# Fitting a nanobody to a phosphate/phosphonate-binding protein

How can one binder satisfy a surface where aromatic and aliphatic side chains lie among charged and polar groups? Greasy patches need covering, while polar groups need partners to replace the water they lose. This is the problem posed by the periplasmic component of an ABC-type phosphate/phosphonate transport system from Betaproteobacteria.

Target: MAARFRLSVCPHDTAKNLFGWFALNTYLQRMMACGIHFEPADSFLVERQQVLDNDVQVVYANPYSALIFAAKKGHIPVARVVGLRDETLMVVPKDRPIPADGEVVIASATDKLIVHPLGQTLLPGIGLDPSRVRYQFVGTHPKAAQAVLKGEAHAGFVFNETWRGLSATTKADLDVVGETRDGTAFHCFCVSPEWADQAEQVRQILVGMNTDPKGKNVLTDLGFSALEAIDVADLEPARHLMQQAGVI

Starting nanobody: EVQLVESGGGLVQPGGSLRLSCAASGRTSNTVFMGWYRQAPGKGRELVAGIEASSGRIGYADSVKGRFTISRDNAKNTLYLQMNSLRPEDTAVYYCAFRIRNEDEADGDVTRYWGQGTLVTVSS

Predicted starting complex, target first:
């Protein structure tokens, strides 16, 4: 009797490209020679809780969730996308610098994703004392940019992928005053402890996709150039960040 | 609020055809995905076909490729599934689903809305 295994994918990624992830699931089922069920979660908080409450063998996780799964469930990171990192831009209205004194309102989507603590690391480089900052949580990365444009906030933390998708007109009305670029955070594939004996097999399958014609087609559908191997040590810089932010 | 109403299910012989419709009403402007799922007796719900709203990309489950065609009429806000060369194993309740981004939620969060389902029975 074959056990039913599960794949979970960060909802940000399935919202953008559900078919690529469906193709990846089919690929993994063939390469692992087992049944894997994939159903996209409605929100990252719902997905996070489902992975914490259940046995989910393969997860493509945002960096915040990946660290939580590693710490609380023992998930094993195995691969990440070559050249893809989670970074934060700090934006202000065009030609309007942050006030020299007084309260500074910074719009941010949420403190439950890595974009926020990454953005906080930008404050020293622009001479902004954290004690002057009041965060306005607006729910989404595009809304963080909108709050700045509307004058509701002095600055905003914006996810680098969101920034790339903004119109040229919108970008022209904003200045970028800081950007994280150290590659501290990234989405990654993680394997549950139930599949500890399969973790290396999954790693090799994922890394080998670029050299397998069917695997390469799936990477193209996902918009990925290749996958590269990682292990728990590669998560350490992001873990340190979250620990310093008081999250872990 | 979003409401989805499926129609077009019924009893058909093997080799026959059916066309399912899903009429959507309410706030659908932030739709990121529209699709058809099915649930066969004793099985979980599975994705049959879908359209990514921004790219227009269409995908099919392997079991239905070449037999089913998904399409959308944007003016009527209606999603269709043309089902040809039907087989007994296509017997299921078919559900329409829209995934709509909640602008008040964190990055990547969407709400999935379901229709009531429409029964397709393929039997001689």
């Amino acid at each position: 009797m074959a056990a039913r295994f599960r794949l979970s994918v960060c909802p940000h990624d399935t919202a953008k490209n559900l078919f690529g992830w469906f193709a990846l699931n089919t690929y993994l089922q063939r390469m692992m020679a087992c049944g894997i069920h994939f159903e996209p979660a409605d929100s990252f908080l719902v997905e996070r809780q489902q992975v914490l409450d259940n046995d989910v063998q393969v997860v493509y996780a945002n960096p915040y969730s990946a660290l939580i799964f590693a710490a609380k469930k023992g998930h094993i990171p195995v691969a990440r996308v070559v050249g893809l990192r989670d970074e934060t831009l700090m934006v202000v209205p065009k030609d309007r610098p942050i006030p020299a004194d007084g309260e500074v309102v910074i719009a941010s989507a949420t403190d439950k994703l890595i974009v926020h603590p990454l953005g906080q690391t930008l404050l020293p480089g622009i001479g902004l004392d954290p004690s002057r900052v009041r965060y306005q949580f607006v729910g989404t990365h595009p809304k963080a940019a909108q709050a700045v444009l509307k004058g509701e906030a002095h600055a905003g933390f914006v996810f680098n992928e969101t920034w790339r998708g903004l119109s040229a007109t919108t970008k022209a009305d904003l200045d970028v005053v800081g950007e994280t670029r150290d590659g501290t955070a990234f989405h990654c594939f993680c394997v549950s402890p139930e599949w500890a004996d399969q973790a290396e097999q999954v790693r090799q399958i994922l890394v080998g996709m670029n050299t397998d014609p069917k695997g390469k087609n799936v990477l193209t559908d996902l918009g990925f150039s290749a996958l590269e191997a990682i292990d728990v040590a590669d998560l350490e810089p992001a873990r340190h960040l979250m620990q310093q932010a008081g999250v872990i | 609020e979003v409401q989805l109403v499926e129609s077009g299910g019924g009893l058909v012989q093997p080799g026959g055809s059916l066309r399912l419709s899903c009429a959507a009403s309410g706030r659908t402007s932030n739709t990121v995905f529209m699709g058809w799922y099915r649930q066969a007796p004793g099985k979980g719900r599975e994705l049959v076909a879908g359209i990514e709203a921004s790219s227009g990309r269409i995908g099919y489950a392997d079991s239905v490729k070449g037999r089913f065609t998904i399409s959308r009429d944007n003016a009527k806000n209606t999603l269709y599934l043309q089902m040809n060369s039907l087989r007994p194993e296509d017997t299921a309740v078919y559900y329409c689903a829209f995934r709509i981004r909640n602008e008040d939620e964190a990055d990547g969060d969407v709400t999935r809305y379901w229709g009531q389902g429409t029964l397709v029975t393929v039997s001689s």

All structures and binding outcomes here come from computation, and none has been measured. Numbering runs sequentially along each chain, without an antibody scheme. Each candidate is made from the best design so far, called the reference.

## 1. G108N

The mutation gives binder G108, in CDR3, an amide side chain. The starting design has no reliable pose, so the glycine's contacts are unknown. Does G108N leave predicted binding better or worse?

Result: Worse. The candidate also lacks a reliable pose, so contacts cannot explain the decline. The starting design remains the reference.

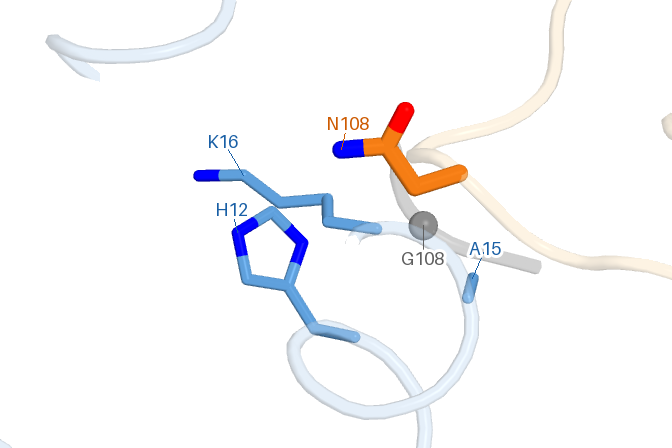
G108N near target H12, A15 and K16, with the designs overlaid, the old side chain gray, the new orange and target residues blue. Dashes in these pictures mark polar contacts in a single prediction; the discussion ignores those that don't recur across predictions.

## 2. I58W

Binder I58, in CDR2, likewise has no known contacts. Is the I58W candidate, with its large indole ring, expected to bind worse?

Result: Yes, worse. The placement stays uncertain and offers no explanation. The mutation is dropped.

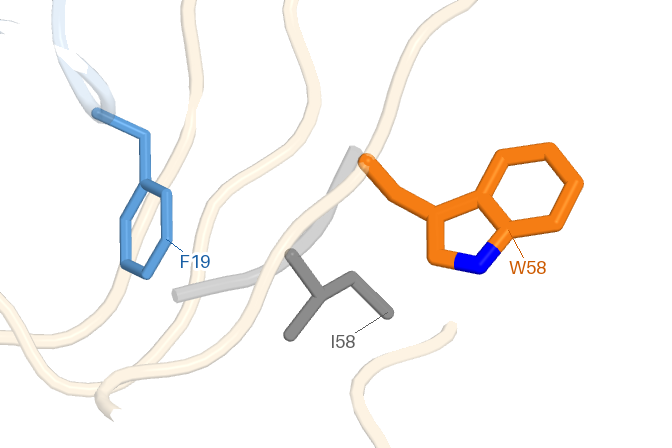
I58W near target F19.

## 3. G59A and R101L

Binder G59 in CDR2 gains a methyl group, and R101 in CDR3 trades its charge for a hydrocarbon branch. Neither has known contacts. What does the pair do to predicted affinity?

Result: It raises it greatly, and this candidate becomes the reference. A credible pose appears, with A59 against target F19 and L101 grazing target A15 and K16. Covering F19 may help, as may removing a positive charge near K16, but this comparison cannot separate the two.

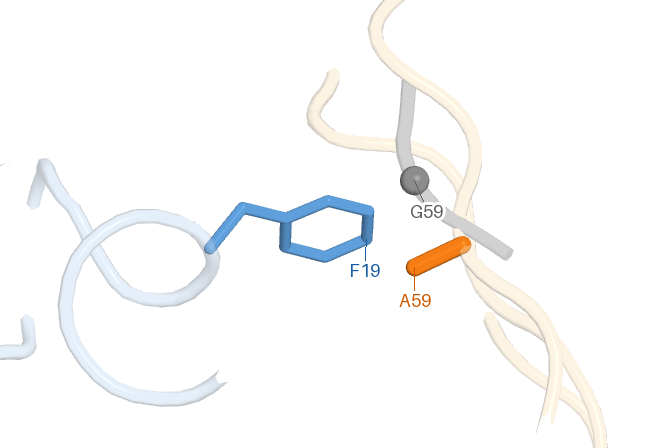
G59A beside target F19.

## 4. R99K

Binder R99, in CDR3, rests against target P40 and forms a salt bridge with target D42. True or false: the R99K candidate would outperform the reference in modelled binding.

Result: False, it would fall far short, with no dependable pose. Lysine keeps the charge, so arginine's reach and flat guanidinium group probably matter too. R99 stays.

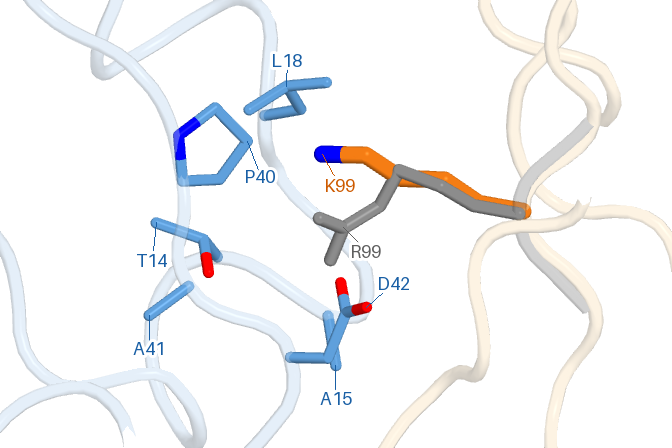
R99K, overlaid on the reference pose, near target P40 and D42.

## 5. E52Y and G108N

Binder E52, in CDR2, lies against target F19, while G108 just brushes target A15. With tyrosine and asparagine in their places, is predicted binding stronger or weaker?

Result: Much weaker, and the pose becomes uncertain. Tyrosine may crowd F19, but G108N was already unfavorable alone in the starting design, so blame cannot be assigned. Neither is kept.

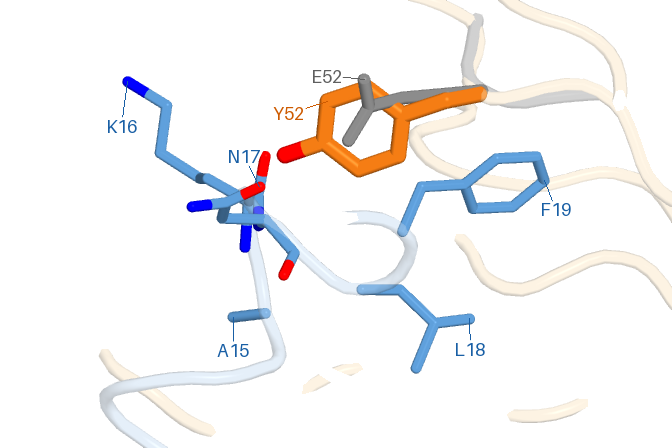
E52Y, overlaid on the reference pose, near target N17, L18 and F19.

## 6. E52F and A59V

Binder E52 and A59 both touch target F19. Can making both larger and more hydrophobic, with E52F and A59V, be regarded as beneficial for predicted binding?

Result: No, it is strongly detrimental, and both are discarded. No trustworthy pose remains. Both candidates with a ring at 52 fare badly, suggesting a need for glutamate's polarity or slimness, though each carries another mutation.

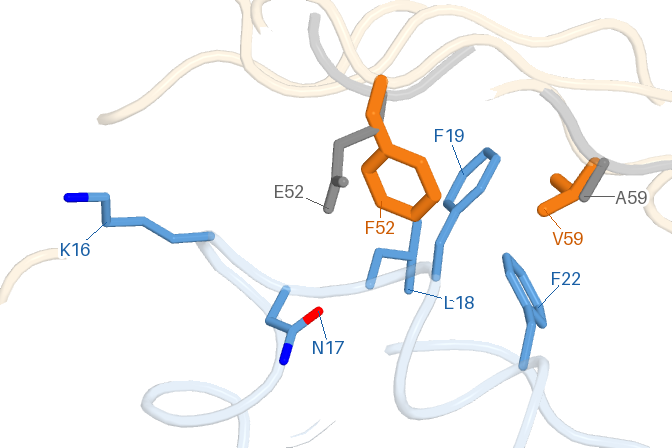
E52F and A59V, overlaid on the reference pose, near target L18, F19 and F22.

## 7. R99L

Leucine offers a purely nonpolar replacement for binder R99, which contacts target P40 and D42. Is R99L predicted to bind better or worse than the reference?

Result: Far worse, without a settled pose. Leucine could in principle cover a proline, but it cannot pair with an aspartate, which may account for the loss. The reference stands.

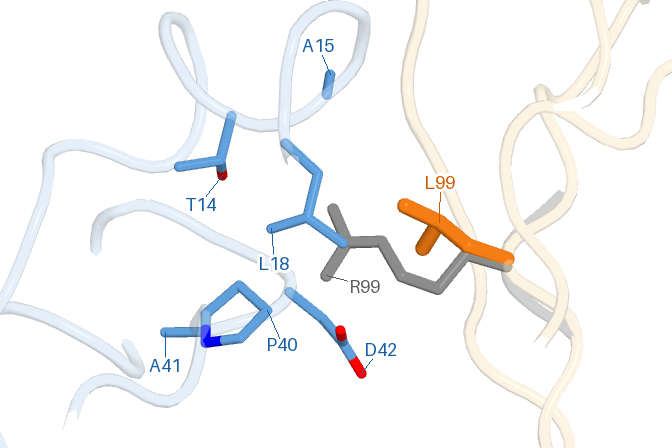
R99L, overlaid on the reference pose, near target P40 and D42.

## 8. R99S

Serine puts a small hydroxyl side chain where binder R99 meets target P40 and D42. Is the R99S candidate going to bind worse in the model?

Result: Yes, far worse, and its placement is unreliable. Serine is probably too short to replace either contact. Charge, greasiness and polarity each seem insufficient alone, and arginine is retained.

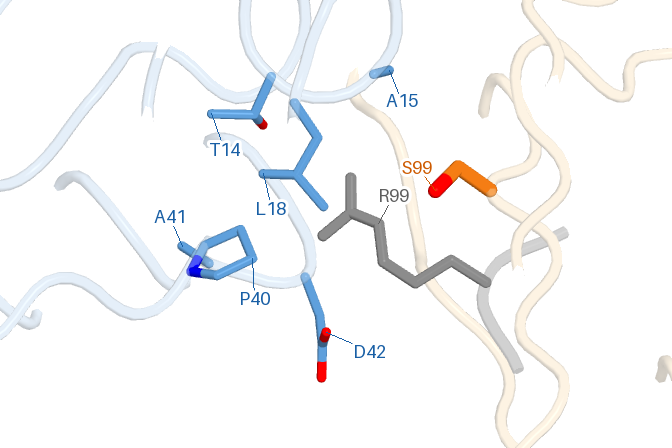
R99S near target P40 and D42.

## 9. F33L

Binder F33, in CDR1, nestles against target L18 and F19. What does F33L, smaller but still hydrophobic, do to predicted affinity?

Result: It lowers it sharply, leaving no convincing pose. The broad ring likely covers this greasy pair in a way leucine cannot. F33 stays.

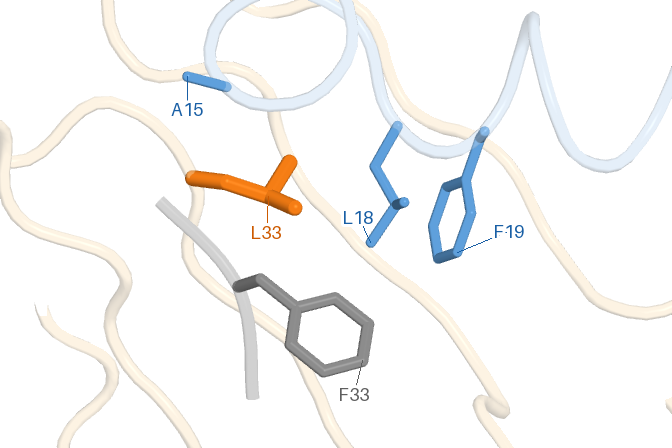
F33L near target A15, L18 and F19.

## 10. A106L

Binder A106, in CDR3, makes only glancing contact with target K16 and P142. True or false: the bulkier A106L candidate would beat the reference in computed binding.

Result: False, it would underperform badly, and it is set aside. The binder loses its defined placement. Light contact need not mean spare room, and leucine may push the loop off the target.

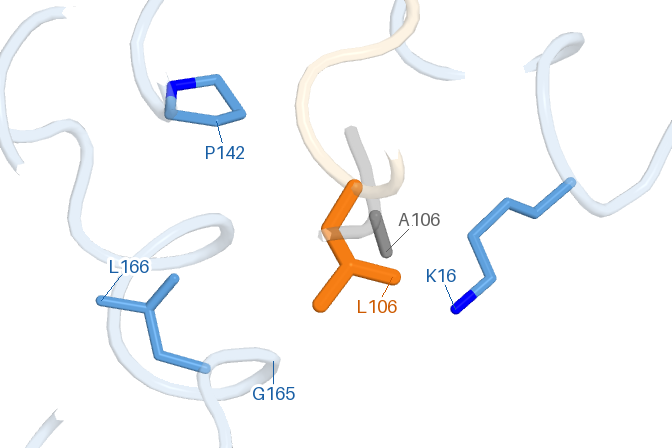
A106L, overlaid on the reference pose, near target K16, P142, G165 and L166.

## 11. R57V

Binder R57, in CDR2, leans on target F19 and forms a salt bridge with target D221. Which word fits the predicted binding of R57V: stronger or weaker?

Result: Weaker by a wide margin, with no reliable pose. Short, uncharged valine presumably cannot both cover the ring and reach polar partners as arginine does. The reference is unchanged.

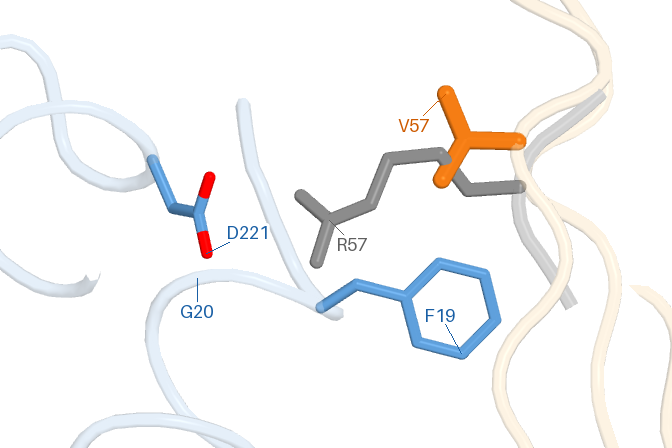
R57V near target F19, G20 and D221.

## 12. G108Q

Binder G108 has only its faint contact with target A15. Can G108Q, which adds a long, flexible amide, be regarded as beneficial for modelled engagement of the target?

Result: No, it is about neutral, so the reference keeps glycine. Q108 settles against target H12, F44 and T140, yet brings no clear gain. The cost of burying an amide may offset the extra packing.

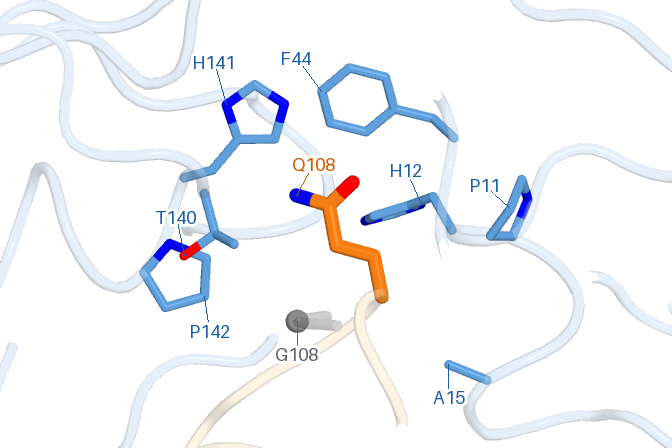
G108Q among target H12, F44 and T140.

## 13. D109A

Binder D109, in CDR3, sits against target S43. Does trimming away its carboxylate with D109A leave predicted binding better or worse?

Result: Better, and this candidate becomes the reference. A109 still touches S43, and removing a negative charge near target D42 may relieve repulsion.

Contacts also shift elsewhere. Binder V32 now meets target A15, binder E52 meets target N17, and binder E103 gains a backbone hydrogen bond with target K143. Binder L47 leaves target F22, and binder D107 loses hydrogen bonds to target H12 and T162. The benefit may therefore extend beyond position 109.

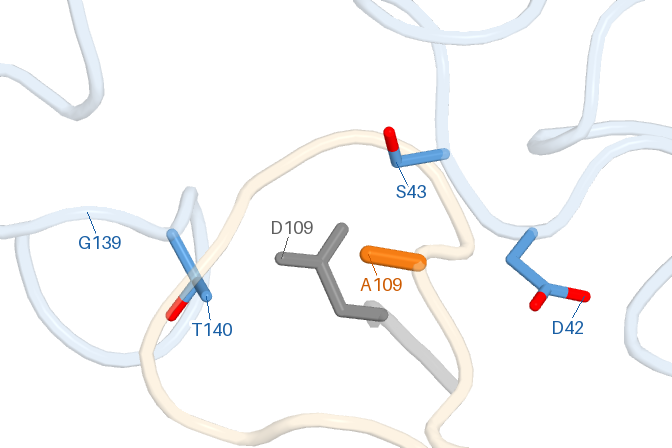
D109A near target D42, S43, G139 and T140.

## 14. R57K and L101Y

In this reference, binder R57 hydrogen-bonds to target N17 and lies against target F19, while binder L101 skims target A15 and K16. Is a candidate with R57K and L101Y expected to bind worse?

Result: Yes, far worse, and neither is carried forward. The pose is no longer dependable. Lysine may lack the needed hydrogen-bonding geometry, or tyrosine may be too bulky, and the pair leaves the cause open.

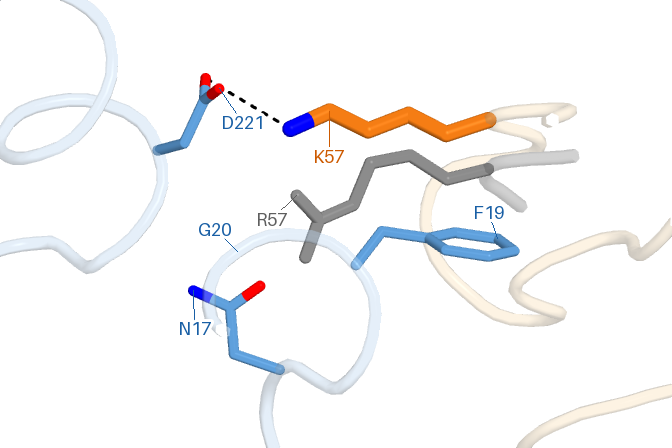
R57K near target N17, F19 and D221.

## 15. A59G

Binder A59 rests its methyl group on target F19. What does restoring glycine with A59G do to predicted affinity?

Result: It raises it, and the mutation is kept. G59 only grazes F19, so extra room or backbone freedom may outweigh the lost packing. Alanine is dispensable here, which suggests that R101L drove the gain in candidate 3.

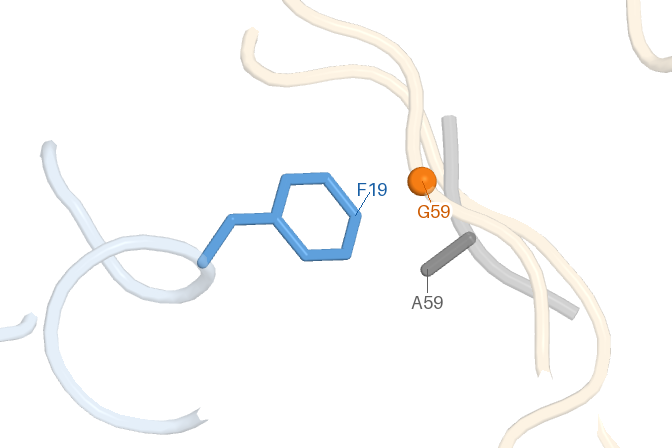
A59G beside target F19.

## The best design

Candidate 15 is the best overall, with a confidently modelled interface and far better predicted binding than the start. It differs from the start only by R101L and D109A.

Final nanobody: EVQLVESGGGLVQPGGSLRLSCAASGRTSNTVFMGWYRQAPGKGRELVAGIEASSGRIGYADSVKGRFTISRDNAKNTLYLQMNSLRPEDTAVYYCAFRILNEDEADGAVTRYWGQGTLVTVSS

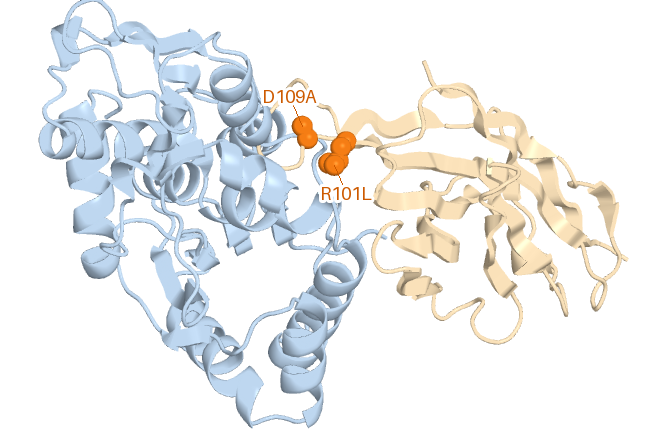
The final complex, target pale blue and binder pale orange, with the side chains at R101L and D109A as orange spheres.

## What this target wants from a binder

The predictions favor hydrophobic cover for target L18, F19 and F22, supplied by an aromatic ring at binder 33 and framework L47, with binder V32 against target A15 and K16. Polar partners border this patch. Binder E52 hydrogen-bonds to the backbone of target L18 and F19, and binder R57 to target N17 and the backbone of target D221.

Around target P40 and D42, the predictions favor arginine. In the final model, binder R99 covers P40, while binder R112 makes the salt bridge to D42.

CDR3 also fastens through backbone hydrogen bonds, joining binder A106, D107 and V110 to target G139, H12 and D42, respectively. Its acidic side chains find partners too: binder D104 with target K143, E105 with target S43, and D107 with target H141. Apart from A106, these residues are untested by mutation.

The predictions favor small side chains at binder 59, 106 and 109 and leucine at 101, and they tolerate glutamine at 108. They argue against replacing R57 or R99, shrinking F33, enlarging A106, or restoring aspartate at 109. Less certainly, they disfavor tryptophan at 58, asparagine at 108, rings at 52 and arginine at 101.